Fitting an antibody Fv to the McjB C-terminal domain

This site asks a binder to handle charge and grease side by side: arginines and acidic residues lie beside exposed hydrophobic side chains, largely on loops. The target is the microcin J25-processing protein McjB C-terminal domain-containing protein from Hyphomicrobiales. All structures and binding outcomes here are computed, not measured.

Target: MQEFLEALAEIKAEFSAEPPMTDDELVEFATEFRDDLLGGQESKLMCAAVCWPLASYLRFCGVECKCVESDLGSVNHVWIKLADGRALDPNADQFNSEAKRWPAVYLGRRVELHI

Starting Fv: VH: QVQLQQSGAELARPGASVKLSCKASGYTFTEHAMSWVKQRTGQGLEWIGENYPGYSTTYHNEKFRGKATLTADKSSSTAYVQLSSLTSEDSAVYFCARLSDDYYYDYWGQGTLVTVSA VL: DVLMTQTPLSLPVSLGDQASISCRSSQSLLTLFGKNFLEWYLQKPGQSPKLLIYKASKRASGVPDRFSGSGSGTDFTLKISRVEAEDLGVYYCFQFSELPDTFGGGTKLEIK

A model of the two together, with the target as the first chain:
């Protein structure tokens, strides 16, 4: 118990003055998280199943964020809105097509998946 | 009530630098990107870039890379654009604009005139 | 860069006339989900731009219903059903589909 609480306090202290994770750390963590959760399965139609637990874990680590749902007409898409308004999307590649390829995890200004 | 108050007019010589400010009030500064737009006298609008103050992340028009540097100070809720190596081409009005949640500019500063003269 | 071409460059009107302003983009602004990443702004002399229309056809809060936006893909139109004196100024279309975000060259609405 005591060792766990001390480790948790060190994590929170490390993230207290600046964003708790850099952009690269966010992408790396989200990639590992989605891959572990999906177990090698495709991310298609799994956006809520990935985003809800990922957002909860990020908030535990001190990253202010929330799940948001975009109505894309033919499908609803769940993604994570960061405190600064940018998108962290661990399921962007579900929308890959011949016209456009998305990274597995997208981090950046909101695009057609998030607007 | 959201307000964006820009700094006063600048008169500068070629080769100098100026730093323009845009003080935000009436909202949580770190929750919205701040964009900068250039307008030369009698001409159209040109997008410079946008800064996300919460992560200090900037997305640039490559035309302005090296010319315009976008920063923000979270403690004073102020966005900045620094223009370097000024030439007459940089003489313009510079606007700041807040990006809304629906991805349009809902509030604009009043503009800052920069005049570059030998 | 996405080129935004507005026509006409100048549109002289009488008060009460209908006005129509065209904007063409060099590539489609239509998403795979049926949304168009196009906006219209009005800039009055000596003032900052103000939003009129977003997502090609949605009026911003406080914008009178005499303003309407239409079009999709690469061809967009702003219409003013009955021009009033307060509508005079320069109209800009704006895209944010692809970096860098770009404005059209502007259309000046002015009295004949």
């Amino acid at each position: 118990m005591q060792e766990f609480l001390e480790a948790l306090a060190e994590i929170k202290a490390e993230f207290s003055a600046e964003p708790p994770m850099t952009d690269d750390e966010l992408v790396e963590f989200a990639t590992e998280f989605r891959d572990d959760l999906l177990g090698g399965q495709e991310s298609k139609l799994m956006c809520a199943a990935v985003c809800w637990p990922l957002a909860s874990y990020l908030r535990f680590c001190g990253v202010e964020c929330k799940c948001v749902e975009s109505d894309l007409g033919s499908v609803n898409h769940v993604w994570i809105k960061l405190a600064d308004g940018r998108a962290l999307d661990p399921n962007a590649d579900q929308f890959n097509s011949e016209a456009k390829r998305w990274p597995a995890v997208y981090l950046g200004r909101r695009v057609e998946l998030h607007i | 009530q959201v307000q964006l108050q820009q700094s006063g007019a600048e008169l500068a010589r070629p080769g100098a630098s100026v730093k323009l400010s845009c003080k935000a009030s009436g909202y949580t500064f770190t929750e919205h990107a701040m964009s900068w737009v250039k307008q030369r006298t009698g001409q159209g609008l040109e997008w410079i870039g946008e800064n996300y103050p919460g992560y200090s992340t900037t997305y640039h028009n490559e035309k302005f890379r090296g010319k315009a540097t976008l920063t923000a100070d979270k403690s004073s809720s102020t966005a900045y654009v620094q223009l370097s190596s000024l030439t007459s081409e940089d003489s313009a009005v510079y606007f700041c604009a807040r990006l809304s949640d629906d991805y349009y500019y809902d509030y604009w500063g009043q503009g800052t005139l920069v005049t570059v003269s030998a | 860069d996405v080129l935004m071409t507005q026509t006409p460059l100048s549109l002289p009107v009488s008060l009460g006339d209908q006005a129509s302003i065209s904007c063409r983009s060099s590539q489609s602004l239509l998403t795979l989900f049926g949304k168009n990443f196009l906006e219209w702004y009005l800039q009055k002399p000596g003032q900052s731009p103000k939003l009129l229309i977003y997502k090609a056809s949605k009026r911003a809060s406080g914008v009178p219903d005499r303003f309407s936006g239409s079009g999709s893909g690469t061809d967009f139109t702003l219409k003013i059903s009955r021009v009033e004196a307060e509508d005079l100024g320069v109209y800009y279309c704006f895209q944010f589909s692809e970096l860098p975000d770009t404005f059209g060259g502007g259309t000046k609405l002015e009295i004949k």

Numbering runs sequentially along each chain. Binder residues are marked heavy or light, and all others are the target's. At the start, heavy E50 and light D101 form salt bridges with R109, heavy D101 pairs with K81, and light F33 rests against L72, F95, E112 and L113.

As a result of heavy D102N and light D101E, predicted affinity falls sharply. Heavy D102 has no stable contact, while light D101 pairs with R109. The longer glutamate may fit poorly there, but the variant has no reliable bound structure to show which swap matters.

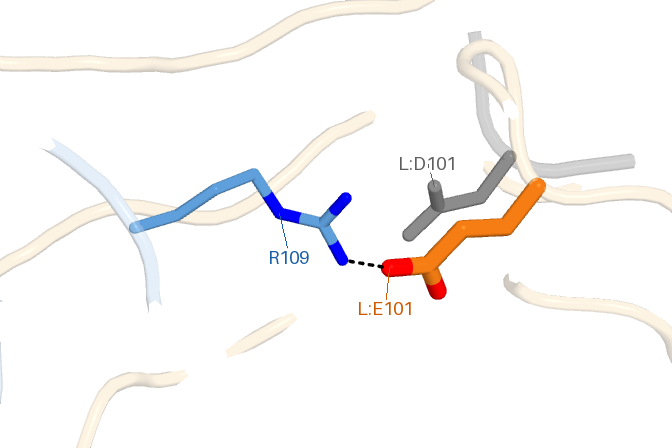
Light D101E beside target R109, with the old side chain gray, the new one orange and the target blue. These views use one predicted model apiece and draw its polar contacts as dashes; some don't hold up in repeat predictions, and the text doesn't count them.

Heavy E50N, T57S and D101Q may render the binder far less potent than the working design, by prediction. No convincing complex emerges. Heavy T57 had leaned on R86, and the two acids had paired with R109 and K81, so losing both charges is a plausible cause.

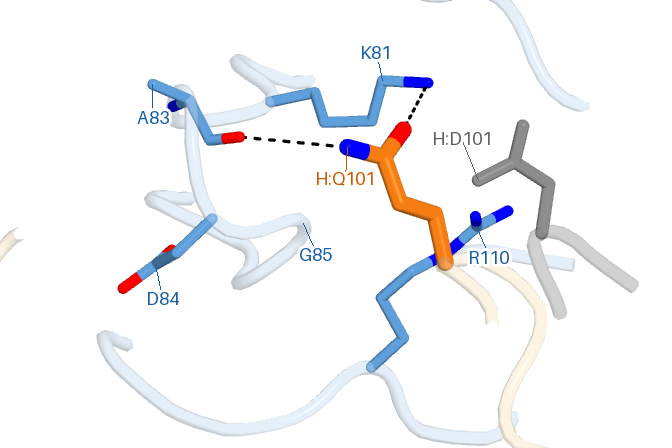
Heavy D101Q with target K81, D84 and R110.

With heavy Y52H, heavy T57D and light K55W, modelled affinity is greatly diminished. Heavy Y52 had covered D84, R86 and R109, heavy T57 met R86, and light K55 only grazed I115. A smaller ring may cover that surface less well, though the variant cannot be placed with confidence.

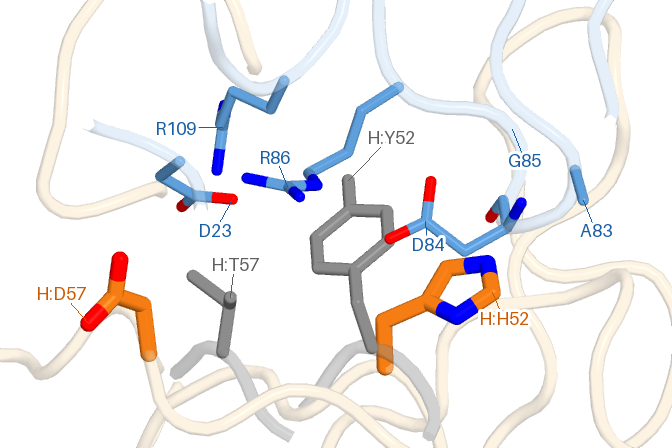
Heavy Y52H and T57D, laid onto the earlier design's pose, near target D84, R86 and R109.

Heavy T57S with light E98D seems to leave predicted affinity intact. The serine stays against R86 and adds hydrogen bonds to it and D23, for no net benefit, while neither light-chain acid makes a lasting contact. This points to the lost acids as the trouble in the earlier heavy T57S variant. The working design stays unchanged.

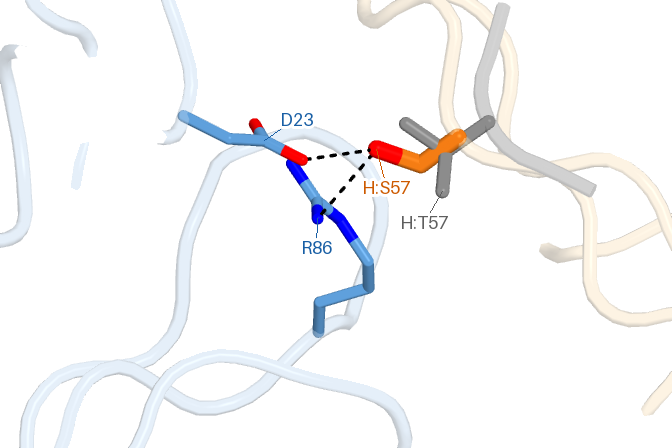
Heavy T57S with target D23 and R86.

Once heavy Y59F, light L32Y and light F96L are made, the binder is expected to bind much more loosely. Heavy Y59 loses the hydroxyl that could bond to the R109 backbone, light F96 loses the ring that lay on I115, and light L32 had been marginal. With no dependable pose, the blame cannot be divided.

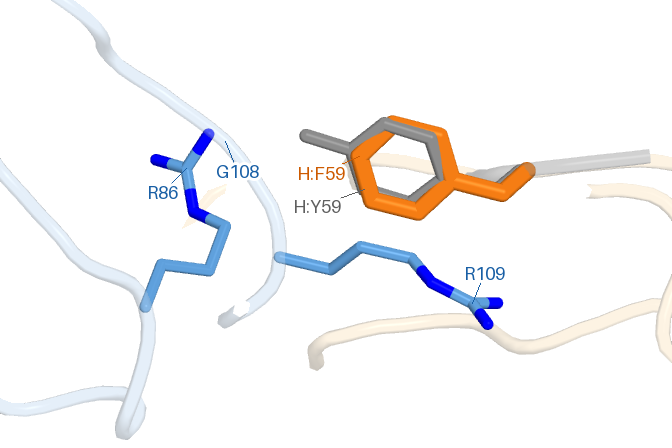
Heavy Y59F, laid onto the earlier design's pose, with target R86, G108 and R109.

As a result of heavy Y52L, heavy G54A and light F33L, computed affinity drops steeply. Two broadly packed rings become leucines, and a methyl appears near D84. Lost aromatic surface is a reasonable suspect, although the binding geometry is unresolved.

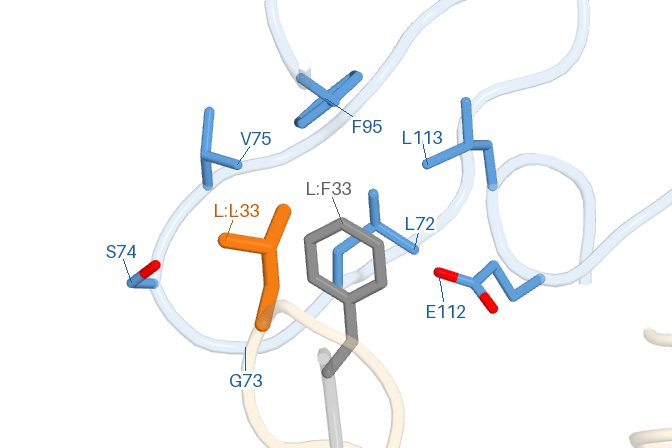
Light F33L among target L72, F95, E112 and L113.

Heavy G54W and light D101R may make the binder much less potent, according to the prediction. Again no pose is trustworthy. One swap puts a positive charge where an acid faced R109, and the other puts a large ring where glycine skimmed D84, so repulsion and crowding are both possible.

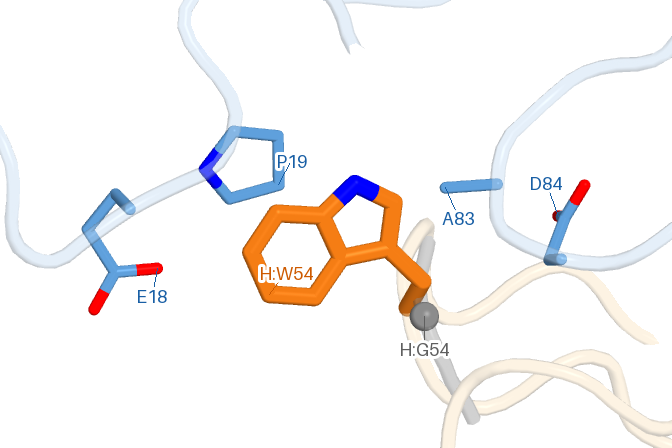
Heavy G54W near target P19, A83 and D84.

With light L32Q and S97I, predicted affinity improves over the working design. Light L32 only brushed target S97 and E112, whereas the glutamine bonds to E112 through its own backbone. Light position 97 has no steady contact before or after. Either swap might help seat the loops, and both are carried forward.

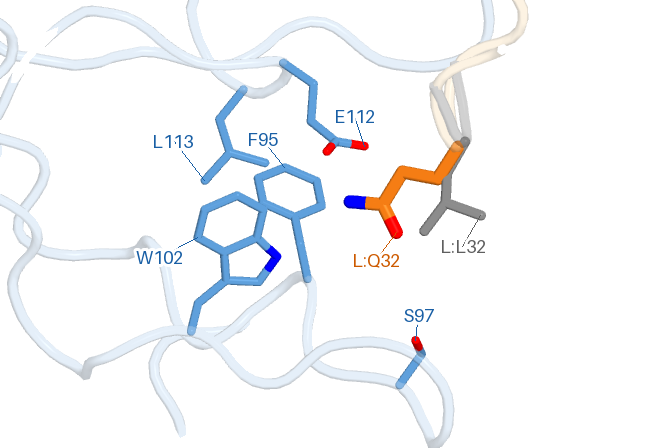
Light L32Q with target F95, S97 and E112.

Light Q32T, K35F and L99R seem to diminish modelled affinity severely. The threonine loses the E112 bond, and the phenylalanine trades hydrogen bonds to the D71 and I115 backbones for packing on I115. The arginine brings like charge against R109, which may explain why heavy Y59 lets go of that residue.

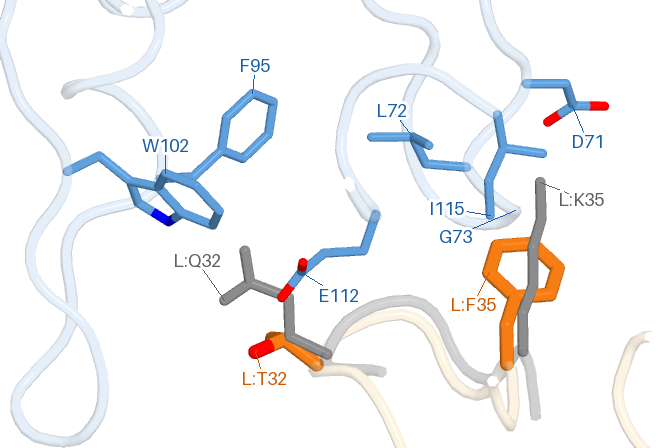
Light K35F and Q32T with target D71, E112 and I115.

Once heavy D102L and light Q32R are introduced, the binder is predicted to hold more loosely. The leucine gives up faint contacts with R110 and I115. The arginine exchanges the E112 bond for packing and a hydrogen bond at F95, while heavy Y52 slips off R109. These mixed changes offer no clear cause.

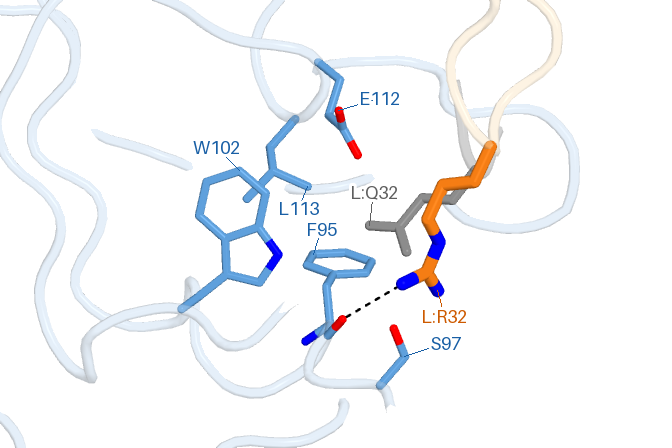
Light Q32R with target F95, W102 and E112.

As a result of light F33Y, F37V and D101S, computed affinity decreases. The tyrosine keeps its hydrophobic partners but loses E112, the valine reaches neither E112 nor I115, and the serine gives up the R109 salt bridge. Light Q32 also releases E112, so thinner coverage there may contribute.

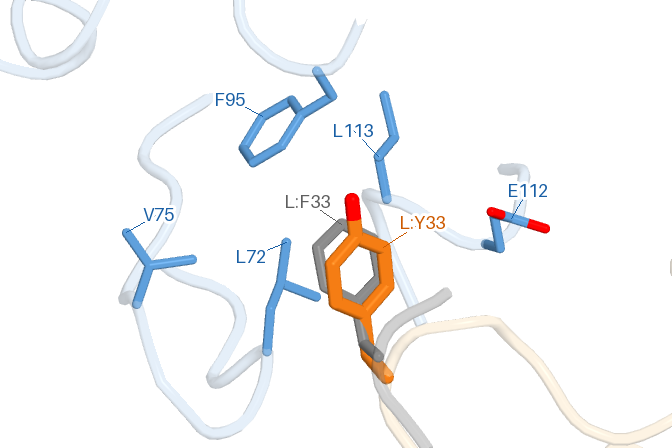
Light F33Y among target L72, F95, E112 and L113.

Heavy E31S, Y55S and L99F may render the binder more potent, by prediction. Heavy Y55 has no stable contact in the working design, but serine there nestles against D84 and hydrogen-bonds to R86. The other two positions stay peripheral, though removing an acid near D84 might ease repulsion. Heavy T57 gains a bond to R86 and heavy D101 a salt bridge with R110, while light Q32 and F33 lose E112. All three swaps join the working design.

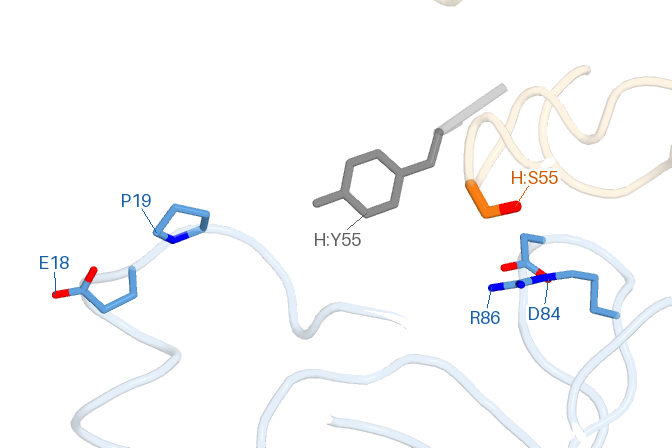
Heavy Y55S with target P19, D84 and R86.

With heavy Y103I, light F37L and light D101S, modelled affinity is improved. The isoleucine keeps R110 but leaves V111 and I115, and the leucine, unlike the earlier valine, still reaches E112 and I115. Light F33 gains a backbone-to-backbone bond with S74, and the light F96 backbone bonds to R109. Perhaps smaller side chains let the loops settle closer. The light D101 salt bridge goes, and appears dispensable in this setting. These swaps are kept.

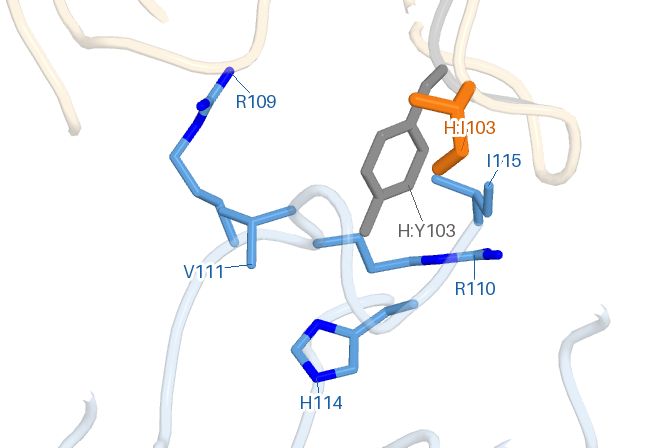
Heavy Y103I with target R110, V111 and I115.

Heavy Y59L, light F33L and light L99F seem to diminish predicted affinity greatly. The heavy-chain leucine still touches R109 but cannot bond to its backbone. The light-chain leucine keeps L72 and F95 but loses V75, L113 and the S74 bond. Light F99 lies on R109 as its predecessor did, making the first two swaps the likelier causes.

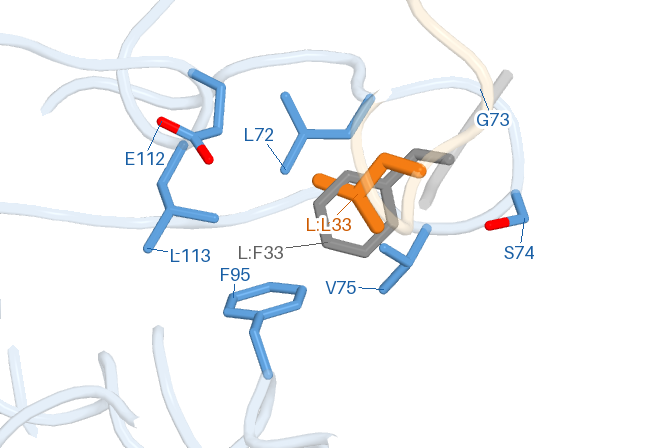
Light F33L with target L72, S74, V75, F95 and L113.

The best design therefore carries heavy E31S, Y55S, L99F and Y103I with light L32Q, F37L, S97I and D101S. It is predicted to bind far better than the start, with a confidently modelled interface.

Final Fv: VH: QVQLQQSGAELARPGASVKLSCKASGYTFTSHAMSWVKQRTGQGLEWIGENYPGSSTTYHNEKFRGKATLTADKSSSTAYVQLSSLTSEDSAVYFCARFSDDIYYDYWGQGTLVTVSA VL: DVLMTQTPLSLPVSLGDQASISCRSSQSLLTQFGKNLLEWYLQKPGQSPKLLIYKASKRASGVPDRFSGSGSGTDFTLKISRVEAEDLGVYYCFQFIELPSTFGGGTKLEIK

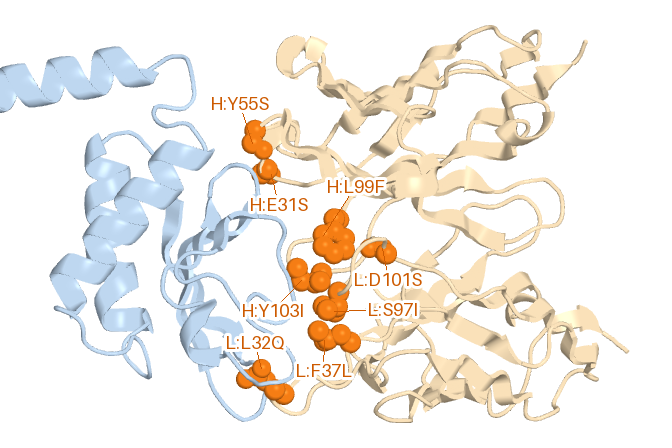
The final complex, with the target pale blue, the binder pale orange and side chains that differ from the start as orange spheres.

The predictions favor acids at heavy 50 and 101, facing R109 and K81, and tyrosines at heavy 52 and 59, one to cover G85, R86 and R109 and the other to bond to the R109 backbone. Small hydroxyl side chains at heavy 55 and 57 suit R86. On the light chain they favor phenylalanine at 33 for the patch of L72, V75, F95 and L113, flanked by glutamine at light 32 and lysine at light 35 for bonds to the target backbone. Medium aliphatic side chains at light 37, 97 and 99 and heavy 103 fit the stretch from R109 to I115. They disfavor positive charge beside R109, neutralizing the two heavy-chain acids, and replacing the rings at heavy 52, heavy 59 or light 33, although each of these lessons is inferred from swaps made in combination.